Target, a bacterial riboflavin synthase: MFTGIIEEKGKIVSISRAKIQKITIRSDLEVQKGDSIAIQGICFTITEMAKSGFTVDVMRQTRGVTTLNQWRVGDYVNLERSLRISDRLGGHIMLGHVDEAGKLVRIKSNEYFFRMKSGNRPYVVPKGSVGINGVSLTIASIANTVFSVSLIPHTLNNTTLGLLRTGVLVNIEYDYLVKVLRKL

Starting antibody Fv, heavy and light variable domains: VH: EVQLVESGGGLVQPGGSLRLSCAASGFTVISYYIHWVRQAPGKGLEWVARIELSRGFTRYADSVKGRFTISADTSKNTAYLQMNSLRAEDTAVYYCARGGEPEKGAENVFFYWGQGTLVTVSS VL: DIQMTQSPSSLSASVGDRVTITCRASQDDIELYPNQLAWYQQKPGKAPKLLIYWAYILESGVPSRFSGSGSGTDFTLTISSLQPEDFATYYCQQYRRRPLTFGQGTKVEIK

A model of the two together, with the target as the first chain:
């Protein structure tokens, strides 16, 4: 379980080409084998420790609904360790279960506009929460299949959201509470 | 009001041991990074150790690794620095410091400092 | 380890002067040349006091004559109009990489 408050931008230093893909991240975060960690909003389990970071295994299902296939060595990624009982909830509840890879379609000043799948529109509510590449954000506007968020300088400087360009894909996780309520 | 109060400093011979205490009030030690920072007489600041009590992680400067141990006791809201195999170059004022709020991304910035406790290592 | 070098090591100035202190990080492995830099003030016999974090964010209660700037490897603390209570030693500190490291300090003295 995560909050969407990014602790570090890590760097991809290797991506294996084996049948079970492994990704090694350079990071100063305090972690150990078996810990859960969110990487660009995707929950992974750490399988190996490295000299200056950690390694995770990639599951086949993760590739199908996320931006993972676009990750390259040298890319920066948002990192967040799993929530502890004593931690403060600075954002909203996030599972690290990406719902789709959505597209950044427009930037206007500090407002970023993302296209979602039409089937996911019920999960986007005015002033509700959304996760983008693991960052907890408040929805500013919604029109058809496009929603926007406002990004402040701190978020742009300290997450990979500051690296986004129009046309790129991002990992979107819709608010778990909204998904649950829509099933009732 | 946030306060940090160090104690346990004093004169000790080379090779000796000393335990410093950092009594905290106005916050809980489990919720923040607690650091030790030292300053040799007439010299600059040197980071010594950090504890992240909630996750059980500790880190040390290379100059003290293997000799010093940082710990904390949540029931007493107190952090400790156990110093073993002390050397003359460990002579310093030892400060305990609290990191910033996690949501500010400033856990390794020293927002609150104690007044320090002097450790003198000499024969 | 990231070495932090302050310049100058000391300076003499008069009340009302504009004072500039620089802090340079060793170049080697600072990815995204972070704004993860803090400035502290220390008066004789006292603990350090945080002035600035994230290179430019002024801590609560710090006078507005203090400001921080810079990015990458080069950072600056500026005191726009030096006051009598500003004669102290100033330290920068990086918190991008372990271990946490300080500059050697800059002593600001009365001319």
């Amino acid at each position: 379980m995560f909050t969407g408050i990014i602790e570090e931008k890590g760097k991809i230093v290797s991506i294996s080409r084996a049948k079970i893909q492994k990704i090694t991240i350079r990071s100063d975060l305090e972690v150990q084998k078996g810990d859960s960690i969110a990487i660009q909003g995707i929950c992974f389990t750490i399988t190996e420790m490295a000299k200056s970071g950690f390694t995770v295994d990639v599951m086949r299902q993760t590739r199908g609904v996320t931006t993972l296939n676009q990750w390259r060595v040298g890319d920066y990624v948002n990192l967040e360790r799993s929530l502890r009982i004593s931690d403060r909830l600075g954002g909203h509840i996030m599972l690290g279960h990406v719902d789709e890879a959505g597209k950044l379609v427009r930037i206007k000043s500090n407002e970023y506009f993302f296209r979602m799948k039409s089937g996911n529109r019920p999960y986007v509510v005015p002033k509700g929460s959304v996760g983008i590449n693991g960052v907890s954000l408040t929805i500013a506007s919604i029109a058809n299949t496009v929603f926007s968020v406002s990004l402040i300088p701190h978020t742009l400087n300290n997450t990979t959201l500051g690296l986004l360009r129009t046309g790129v894909l991002v990992n979107i996780e819709y608010d778990y509470l909204v998904k649950v309520l829509r099933k009732l | 009001e946030v306060q940090l109060v160090e104690s346990g400093g004093g004169l000790v011979q080379p090779g000796g041991s000393l335990r410093l205490s950092c009594a905290a009030s106005g916050f809980t030690v489990i919720s923040y990074y607690i650091h030790w920072v030292r300053q040799a007489p007439g010299k600059g600041l040197e980071w010594v150790a950090r504890i992240e009590l909630s996750r059980g992680f500790t880190r040390y400067a290379d100059s003290v690794k293997g000799r010093f141990t940082i710990s904390a006791d949540t029931s007493k809201n107190t952090a400790y620095l156990q110093m073993n195999s002390l050397r003359a170059e460990d002579t310093a004022v030892y400060y305990c410091a609290r990191g910033g709020e996690p949501e500010k991304g400033a856990e390794n910035v020293f927002f609150y400092w104690g007044q320090g406790t002097l450790v003198t290592v000499s024969s | 380890d990231i070495q932090m070098t302050q310049s100058p090591s000391s300076l003499s100035a008069s009340v009302g002067d504009r004072v500039t202190i620089t802090c340079r990080a060793s170049q080697d492995d600072i990815e995204l040349y972070p704004n993860q830099l803090a400035w502290y003030q220390q008066k004789p016999g006292k603990a350090p006091k945080l002035l600035i974090y994230w290179a430019y964010i002024l801590e609560s209660g710090v006078p507005s004559r203090f400001s921080g700037s810079g990015s990458g490897t080069d950072f600056t603390l500026t005191i726009s109009s030096l006051q009598p209570e500003d004669f102290a030693t100033y330290y920068c500190q990086q918190y991008r990489r372990r271990p946490l490291t300080f500059g050697q300090g800059t002593k600001v003295e009365i001319k």

The site mixes the target's strands and loops with a helical patch around H154 and N158, and it is rich in charge. At the start, antibody arginines pair with target D28 and E30, heavy-chain glutamates pair with target R81 and R88, and light-chain W54 rests on the helix.

Every structure and outcome here is a computational prediction, and none comes from an assay. Residues are numbered sequentially along each chain, not by an antibody scheme. Each mutant is made from, and compared with, the best design so far, called the parent sequence.

## Mutant 1: heavy-chain P102R

The predicted result of P102R is an improvement. The proline, in CDR-H3, has no steady contact with the target. The arginine lies against target E7, forms salt bridges with E7 and E80, and hydrogen-bonds to the backbone of R81. Pairing with these acids plausibly outweighs the loss of packing between light-chain L32 and target K9. P102R is carried forward.

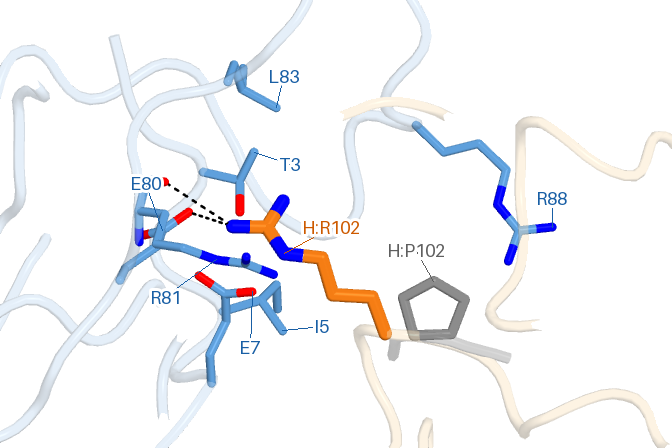
Heavy-chain P102R near target E7, E80 and R81, with the old side chain gray, the new one orange and target residues blue. Only one of the repeated predictions is pictured each time, with dashes for its possible hydrogen bonds; the text counts only contacts that most of the models share.

## Mutant 2: light-chain R97V

The R97V variant is predicted to bind the target worse. In CDR-L3, the arginine sits against target D28 and forms a salt bridge with it, whereas valine only grazes D28. The bridge seems worth more than relief from the like charge of nearby target R26. R97 stays.

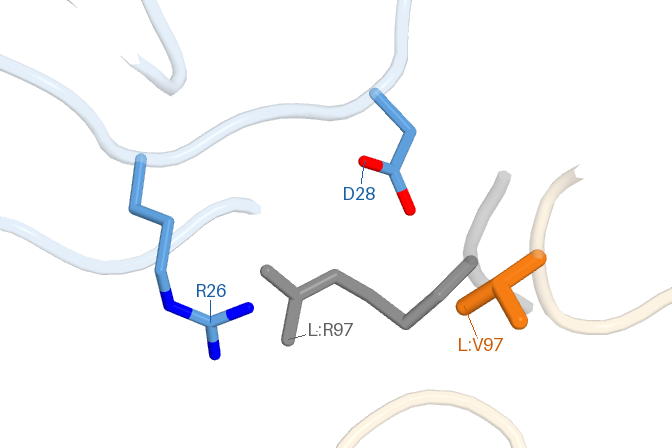
Light-chain R97V beside target R26 and D28.

## Mutant 3: heavy-chain E101D + light-chain E31G

Our calculations indicate that E101D + E31G is roughly neutral toward complex formation. Heavy-chain E101 only brushes target R88 in this parent sequence, and the shorter aspartate has no steady contact. Light-chain G31 grazes target Y76, while its neighbors gain backbone hydrogen bonds with target Y76 and K9. Heavy-chain R102 loses its bond to target R81, perhaps offsetting those gains. Neither substitution is kept.

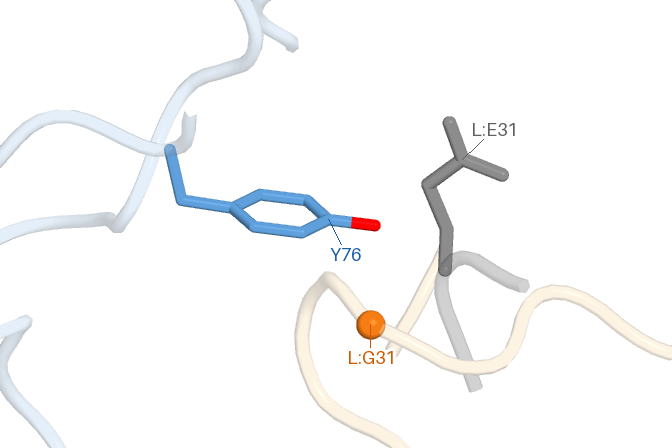
Light-chain E31G near target Y76, with the old binder laid onto the new pose.

## Mutant 4: light-chain I30N

Carrying I30N, the antibody is expected to bind much like the parent sequence. Neither residue at this CDR-L1 position steadily touches the target, which may explain why polarity matters little. Elsewhere, light-chain Y33 settles against target K9, and heavy-chain R102 loses its bond to target R81. I30 stays.

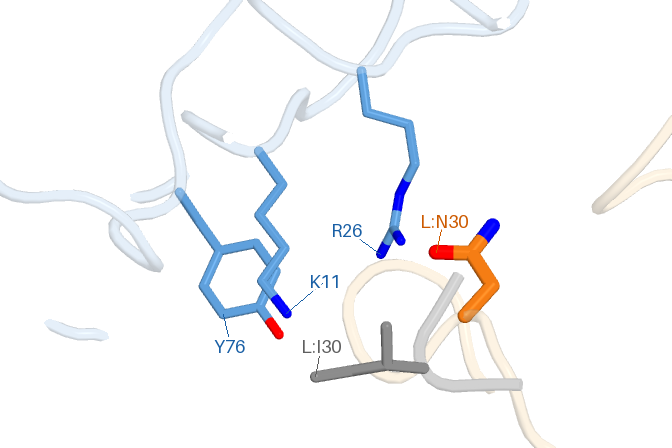
Light-chain I30N with target K11, R26 and Y76.

## Mutant 5: heavy-chain E103K + light-chain L32F

For E103K + L32F, the prediction is a large setback. Heavy-chain E103 lies against target I5 and forms a salt bridge with R88, while light-chain L32 has no steady contact. The mutant cannot be placed reliably, so its contacts are unknown. Putting a lysine opposite an arginine is a plausible cause, though the pair does not isolate it. Both substitutions are dropped.

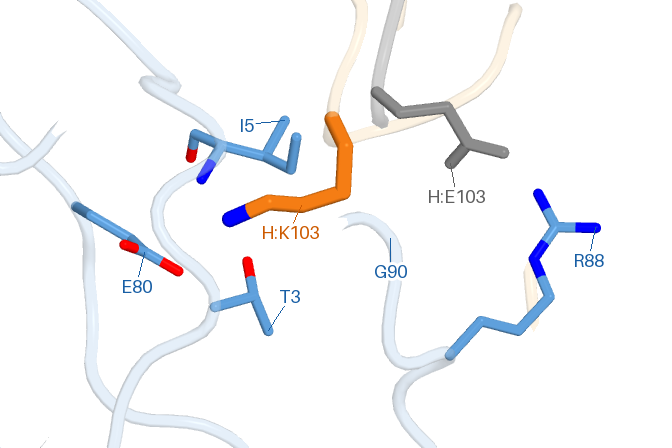
Heavy-chain E103K near target I5 and R88, with the mutant laid onto the earlier pose.

## Mutant 6: heavy-chain E103K + N108Y

The E103K + N108Y variant is modelled as binding far worse. Heavy-chain N108 has no steady contact to lose, and again no dependable pose emerges. Because this mutant shares E103K with the previous one, suspicion grows that reversing the charge near target R88 is harmful. The parent sequence stands.

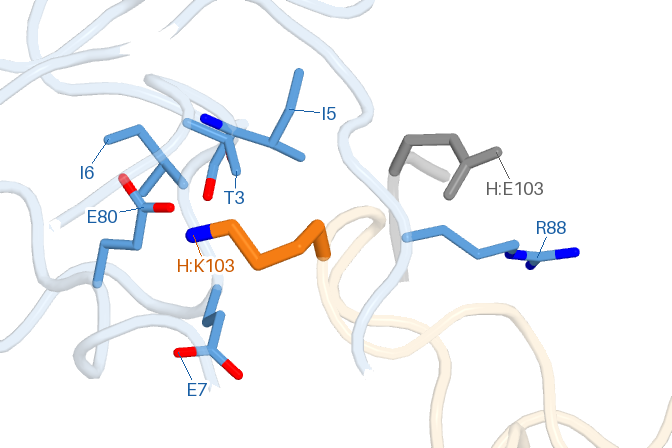
Heavy-chain E103K, laid onto the earlier pose, among target I5, E7, E80 and R88.

## Mutant 7: heavy-chain Y32T + Y33F

Our calculations indicate that Y32T + Y33F strongly disfavors the complex. In CDR-H1, Y32 leans on target R88 and hydrogen-bonds to it, and Y33 hydrogen-bonds to target R81. Threonine removes the first ring, and phenylalanine removes the second ring's hydroxyl. Either loss could matter, and there is no trustworthy pose to inspect. Both tyrosines stay.

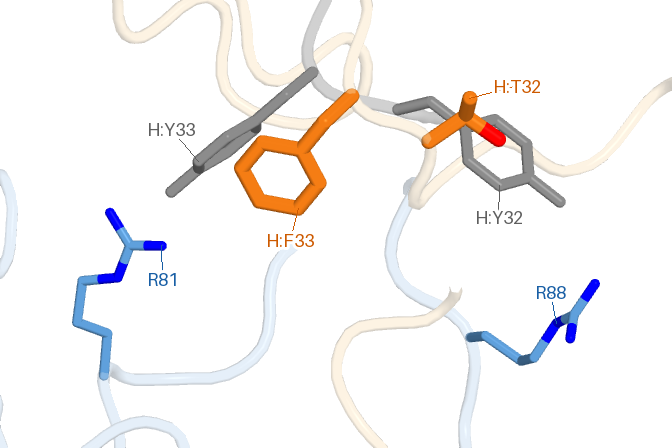
Heavy-chain Y32T + Y33F with target R81 and R88.

## Mutant 8: heavy-chain Y32N + F57L

With Y32N + F57L, the antibody is predicted to be a much weaker binder than the parent sequence. The substitutions remove the Y32 ring beside target R88 and the F57 ring that covers target E30 and V31, and the mutant's placement is uncertain. Another setback involving heavy-chain Y32 suggests that it matters, but F57L may contribute too. Neither is kept.

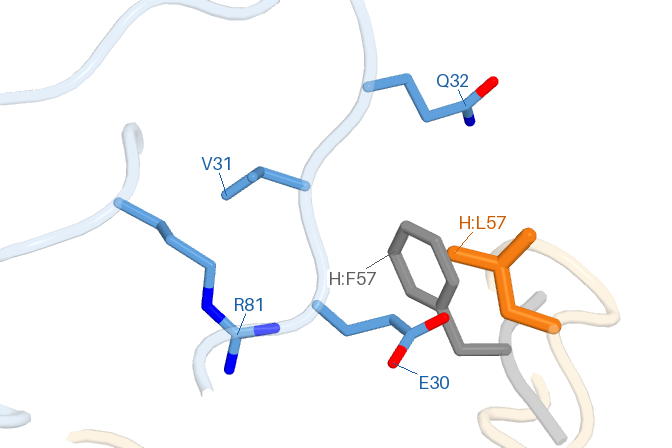
Heavy-chain F57L near target E30, V31 and Q32.

## Mutant 9: light-chain P34I

P34I comes out as a neutral change in the prediction. The proline only skims target K9 and N157, and isoleucine makes no steady contact. Apparently little is lost, and the larger hydrophobic side chain finds nothing to cover. P34 stays.

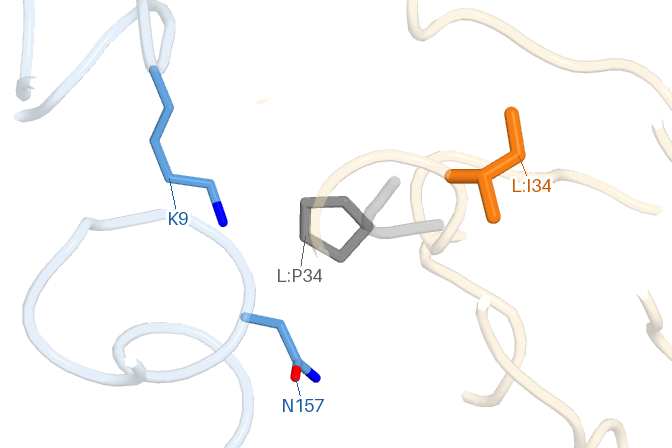
Light-chain P34I with target K9 and N157.

## Mutant 10: heavy-chain S54V + light-chain I30N

The S54V + I30N variant is computed to bind worse. At heavy-chain position 54, a backbone hydrogen bond with target R84 gives way to packing, while light-chain N30 just reaches target Y76. Heavy-chain R55 gains a salt bridge with target D35, but heavy-chain E52 loses its bridge to target R81, and heavy-chain Y32 its hydrogen bond to target R88. Since I30N alone is neutral, the likelier cause is the branched valine disturbing this polar network. Both are dropped.

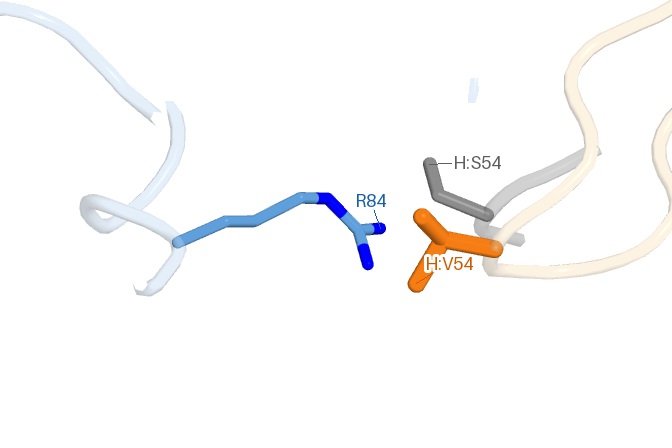
Heavy-chain S54V beside target R84, with the old binder laid onto the new pose.

## Mutant 11: heavy-chain E101D + K104Y

Our calculations indicate that E101D + K104Y favors complex formation. D101 turns a glancing contact with target R88 into a salt bridge. Where K104 hardly reaches target H154, Y104 nestles against target I6, H154, N158 and T159, and its backbone hydrogen-bonds to that of I6. An aromatic ring offers a broad surface that may suit this spot better than a flexible, charged lysine.

In exchange, heavy-chain R102 loses its bridges to target E7 and E80 and its bond to target R81, whose like charge is now close. E101D brings no gain in mutant 3, which hints at the tyrosine without isolating it. Both substitutions enter the parent sequence.

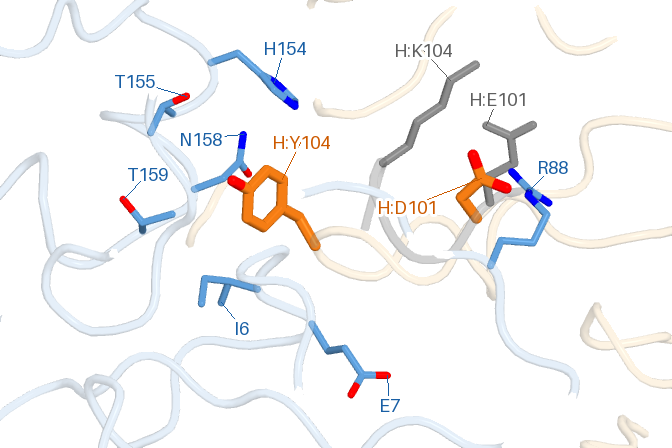
Heavy-chain E101D + K104Y with target I6, R88, H154 and N158, the old binder laid onto the new pose.

## Mutant 12: heavy-chain A106G

Carrying A106G, the antibody is expected to bind about as well as the parent sequence. Neither residue holds a steady target contact. Heavy-chain R102 regains its bridge to target E7 and light-chain R97 settles against target D28, yet these additions bring no evident benefit. A106 stays.

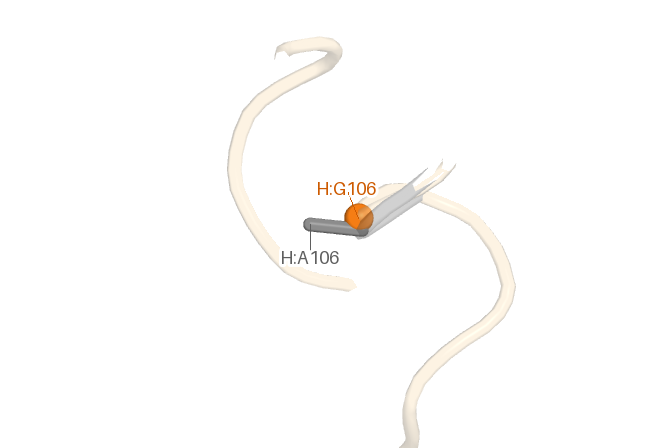
Heavy-chain A106G, with no target residue close enough to draw.

## Mutant 13: light-chain Q36D + Y95F

The computed outcome of Q36D + Y95F is a large setback. Neither original residue steadily touches the target, and the mutant has no reliable pose, so the contacts do not explain the result. These residues might support the loops from behind. Both are left unchanged.

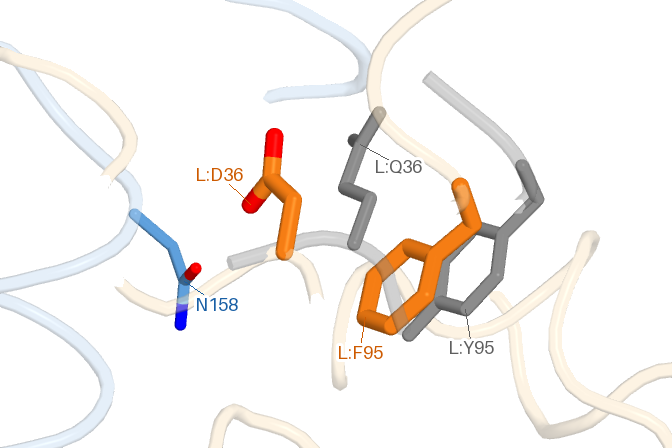
Light-chain Q36D + Y95F with target N158.

## Mutant 14: heavy-chain N108Y + light-chain L32F

The N108Y + L32F variant is predicted to bind about as well as the parent sequence. Heavy-chain position 108 remains without steady contact. Light-chain F32, unlike the leucine, lies against target G10, K11 and Y76 and makes a backbone hydrogen bond with K9. Meanwhile, light-chain R98 moves its salt bridge from target E30 to E8. New contacts need not add up to a better design, and neither substitution is kept.

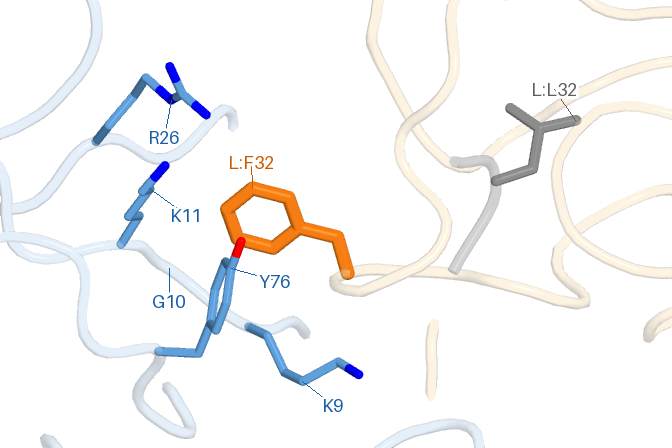
Light-chain L32F near target K9, G10, K11 and Y76, the old binder laid onto the new pose.

## Mutant 15: heavy-chain F57Y + D101Y

By our calculations, F57Y + D101Y disfavors the complex. Y57 still covers target E30 and V31 and adds a hydrogen bond to the backbone of Q32. Y101 rests on target D87 and R88 and bonds to the R88 backbone, but the salt bridge is gone. Heavy-chain I30 also leaves target S86. Losing the charge pair may be the main cost, though the substitutions are not separated. Both are dropped.

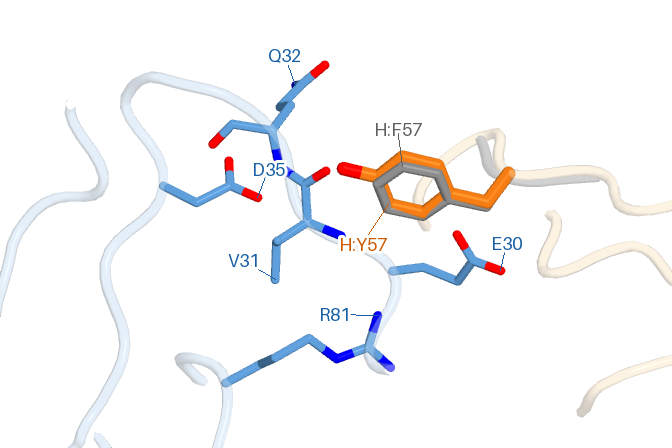
Heavy-chain F57Y near target E30, V31 and Q32.

## Mutant 16: heavy-chain E107Y + light-chain L32F

With E107Y + L32F, the antibody is predicted to be a stronger binder than the parent sequence. Heavy-chain E107 sits near the like charge of target E7, whereas tyrosine lies against E7 and hydrogen-bonds to target E8. Light-chain F32 adds packing with target K11 and Y76. Heavy-chain R102 trades a bridge with target D87 for one with E80 and bonds to target T3, while light-chain R98 gains a bridge to target D28.

As L32F gives no gain in mutant 14, replacing repulsion with contact at heavy-chain position 107 is the likelier explanation. Both substitutions are carried forward.

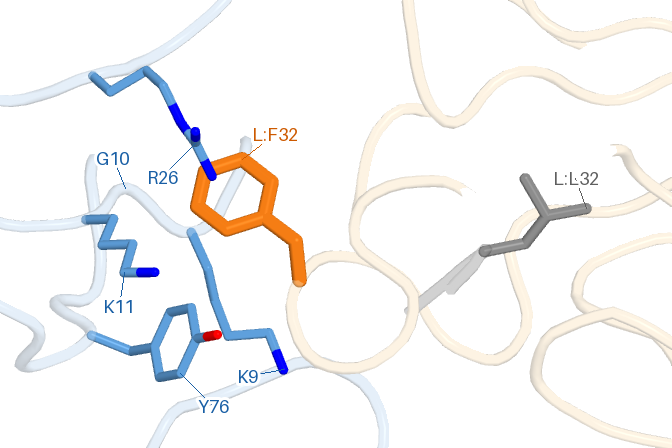
Light-chain L32F beside target K11 and Y76, with the old binder laid onto the new pose.

## Mutant 17: light-chain F32G

For F32G, the prediction is a neutral change. Glycine gives up the ring's contact with target K11 and Y76 and makes a backbone hydrogen bond with target K9 instead. The ring therefore seems dispensable, which supports heavy-chain E107Y as the source of the previous gain. The parent sequence keeps F32.

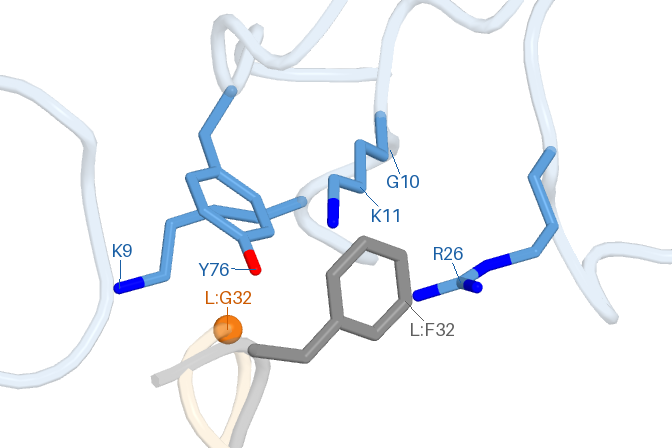
Light-chain F32G with target K9, K11 and Y76.

## The best design and what the target favors

Best sequence overall: VH: EVQLVESGGGLVQPGGSLRLSCAASGFTVISYYIHWVRQAPGKGLEWVARIELSRGFTRYADSVKGRFTISADTSKNTAYLQMNSLRAEDTAVYYCARGGDREYGAYNVFFYWGQGTLVTVSS VL: DIQMTQSPSSLSASVGDRVTITCRASQDDIEFYPNQLAWYQQKPGKAPKLLIYWAYILESGVPSRFSGSGSGTDFTLTISSLQPEDFATYYCQQYRRRPLTFGQGTKVEIK

This design carries heavy-chain E101D + P102R + K104Y + E107Y and light-chain L32F. It is predicted to bind far better than the start, with a confidently modelled interface.

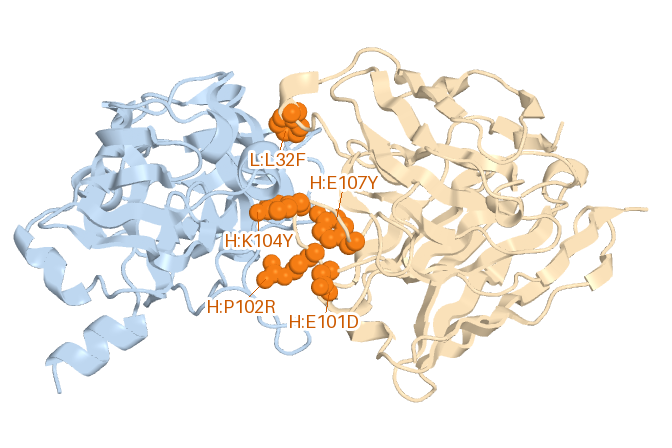
The whole final complex, with the target pale blue, the antibody pale orange and side chains that differ from the start as orange spheres.

The predictions favor a CDR-H3 matched to the target's local charges: an aspartate at heavy-chain 101 for target R88, and an arginine at heavy-chain 102 for target E7 and E80. They also favor tyrosine at heavy-chain 104, between target I6 and the helical patch, and at heavy-chain 107, against target E7 and E8. Backbone hydrogen bonds from heavy-chain Y104 and G105 tie the loop to target I6 and E7.

Around this core, the favored design meets target D28 and E30 with arginines, namely heavy-chain R50 and R59 and light-chain R98, and it keeps light-chain R97. Heavy-chain F57 supplies a ring over target E30 and V31, heavy-chain E52 and R55 pair with target R81 and D87 respectively, and light-chain W54 and Y56 engage the helix.

The predictions argue against valine at light-chain 97 and probably at heavy-chain 54. With less certainty, because the substitutions come in pairs, they discourage lysine at heavy-chain 103, losing the acid at heavy-chain 101, and replacing heavy-chain Y32 and Y33 or light-chain Q36 and Y95. Light-chain positions 30, 31, 32 and 34 tolerate the substitutions tried but show no clear gain of their own, so the predicted rewards lie mainly in fitting CDR-H3 to the charges and surfaces it faces.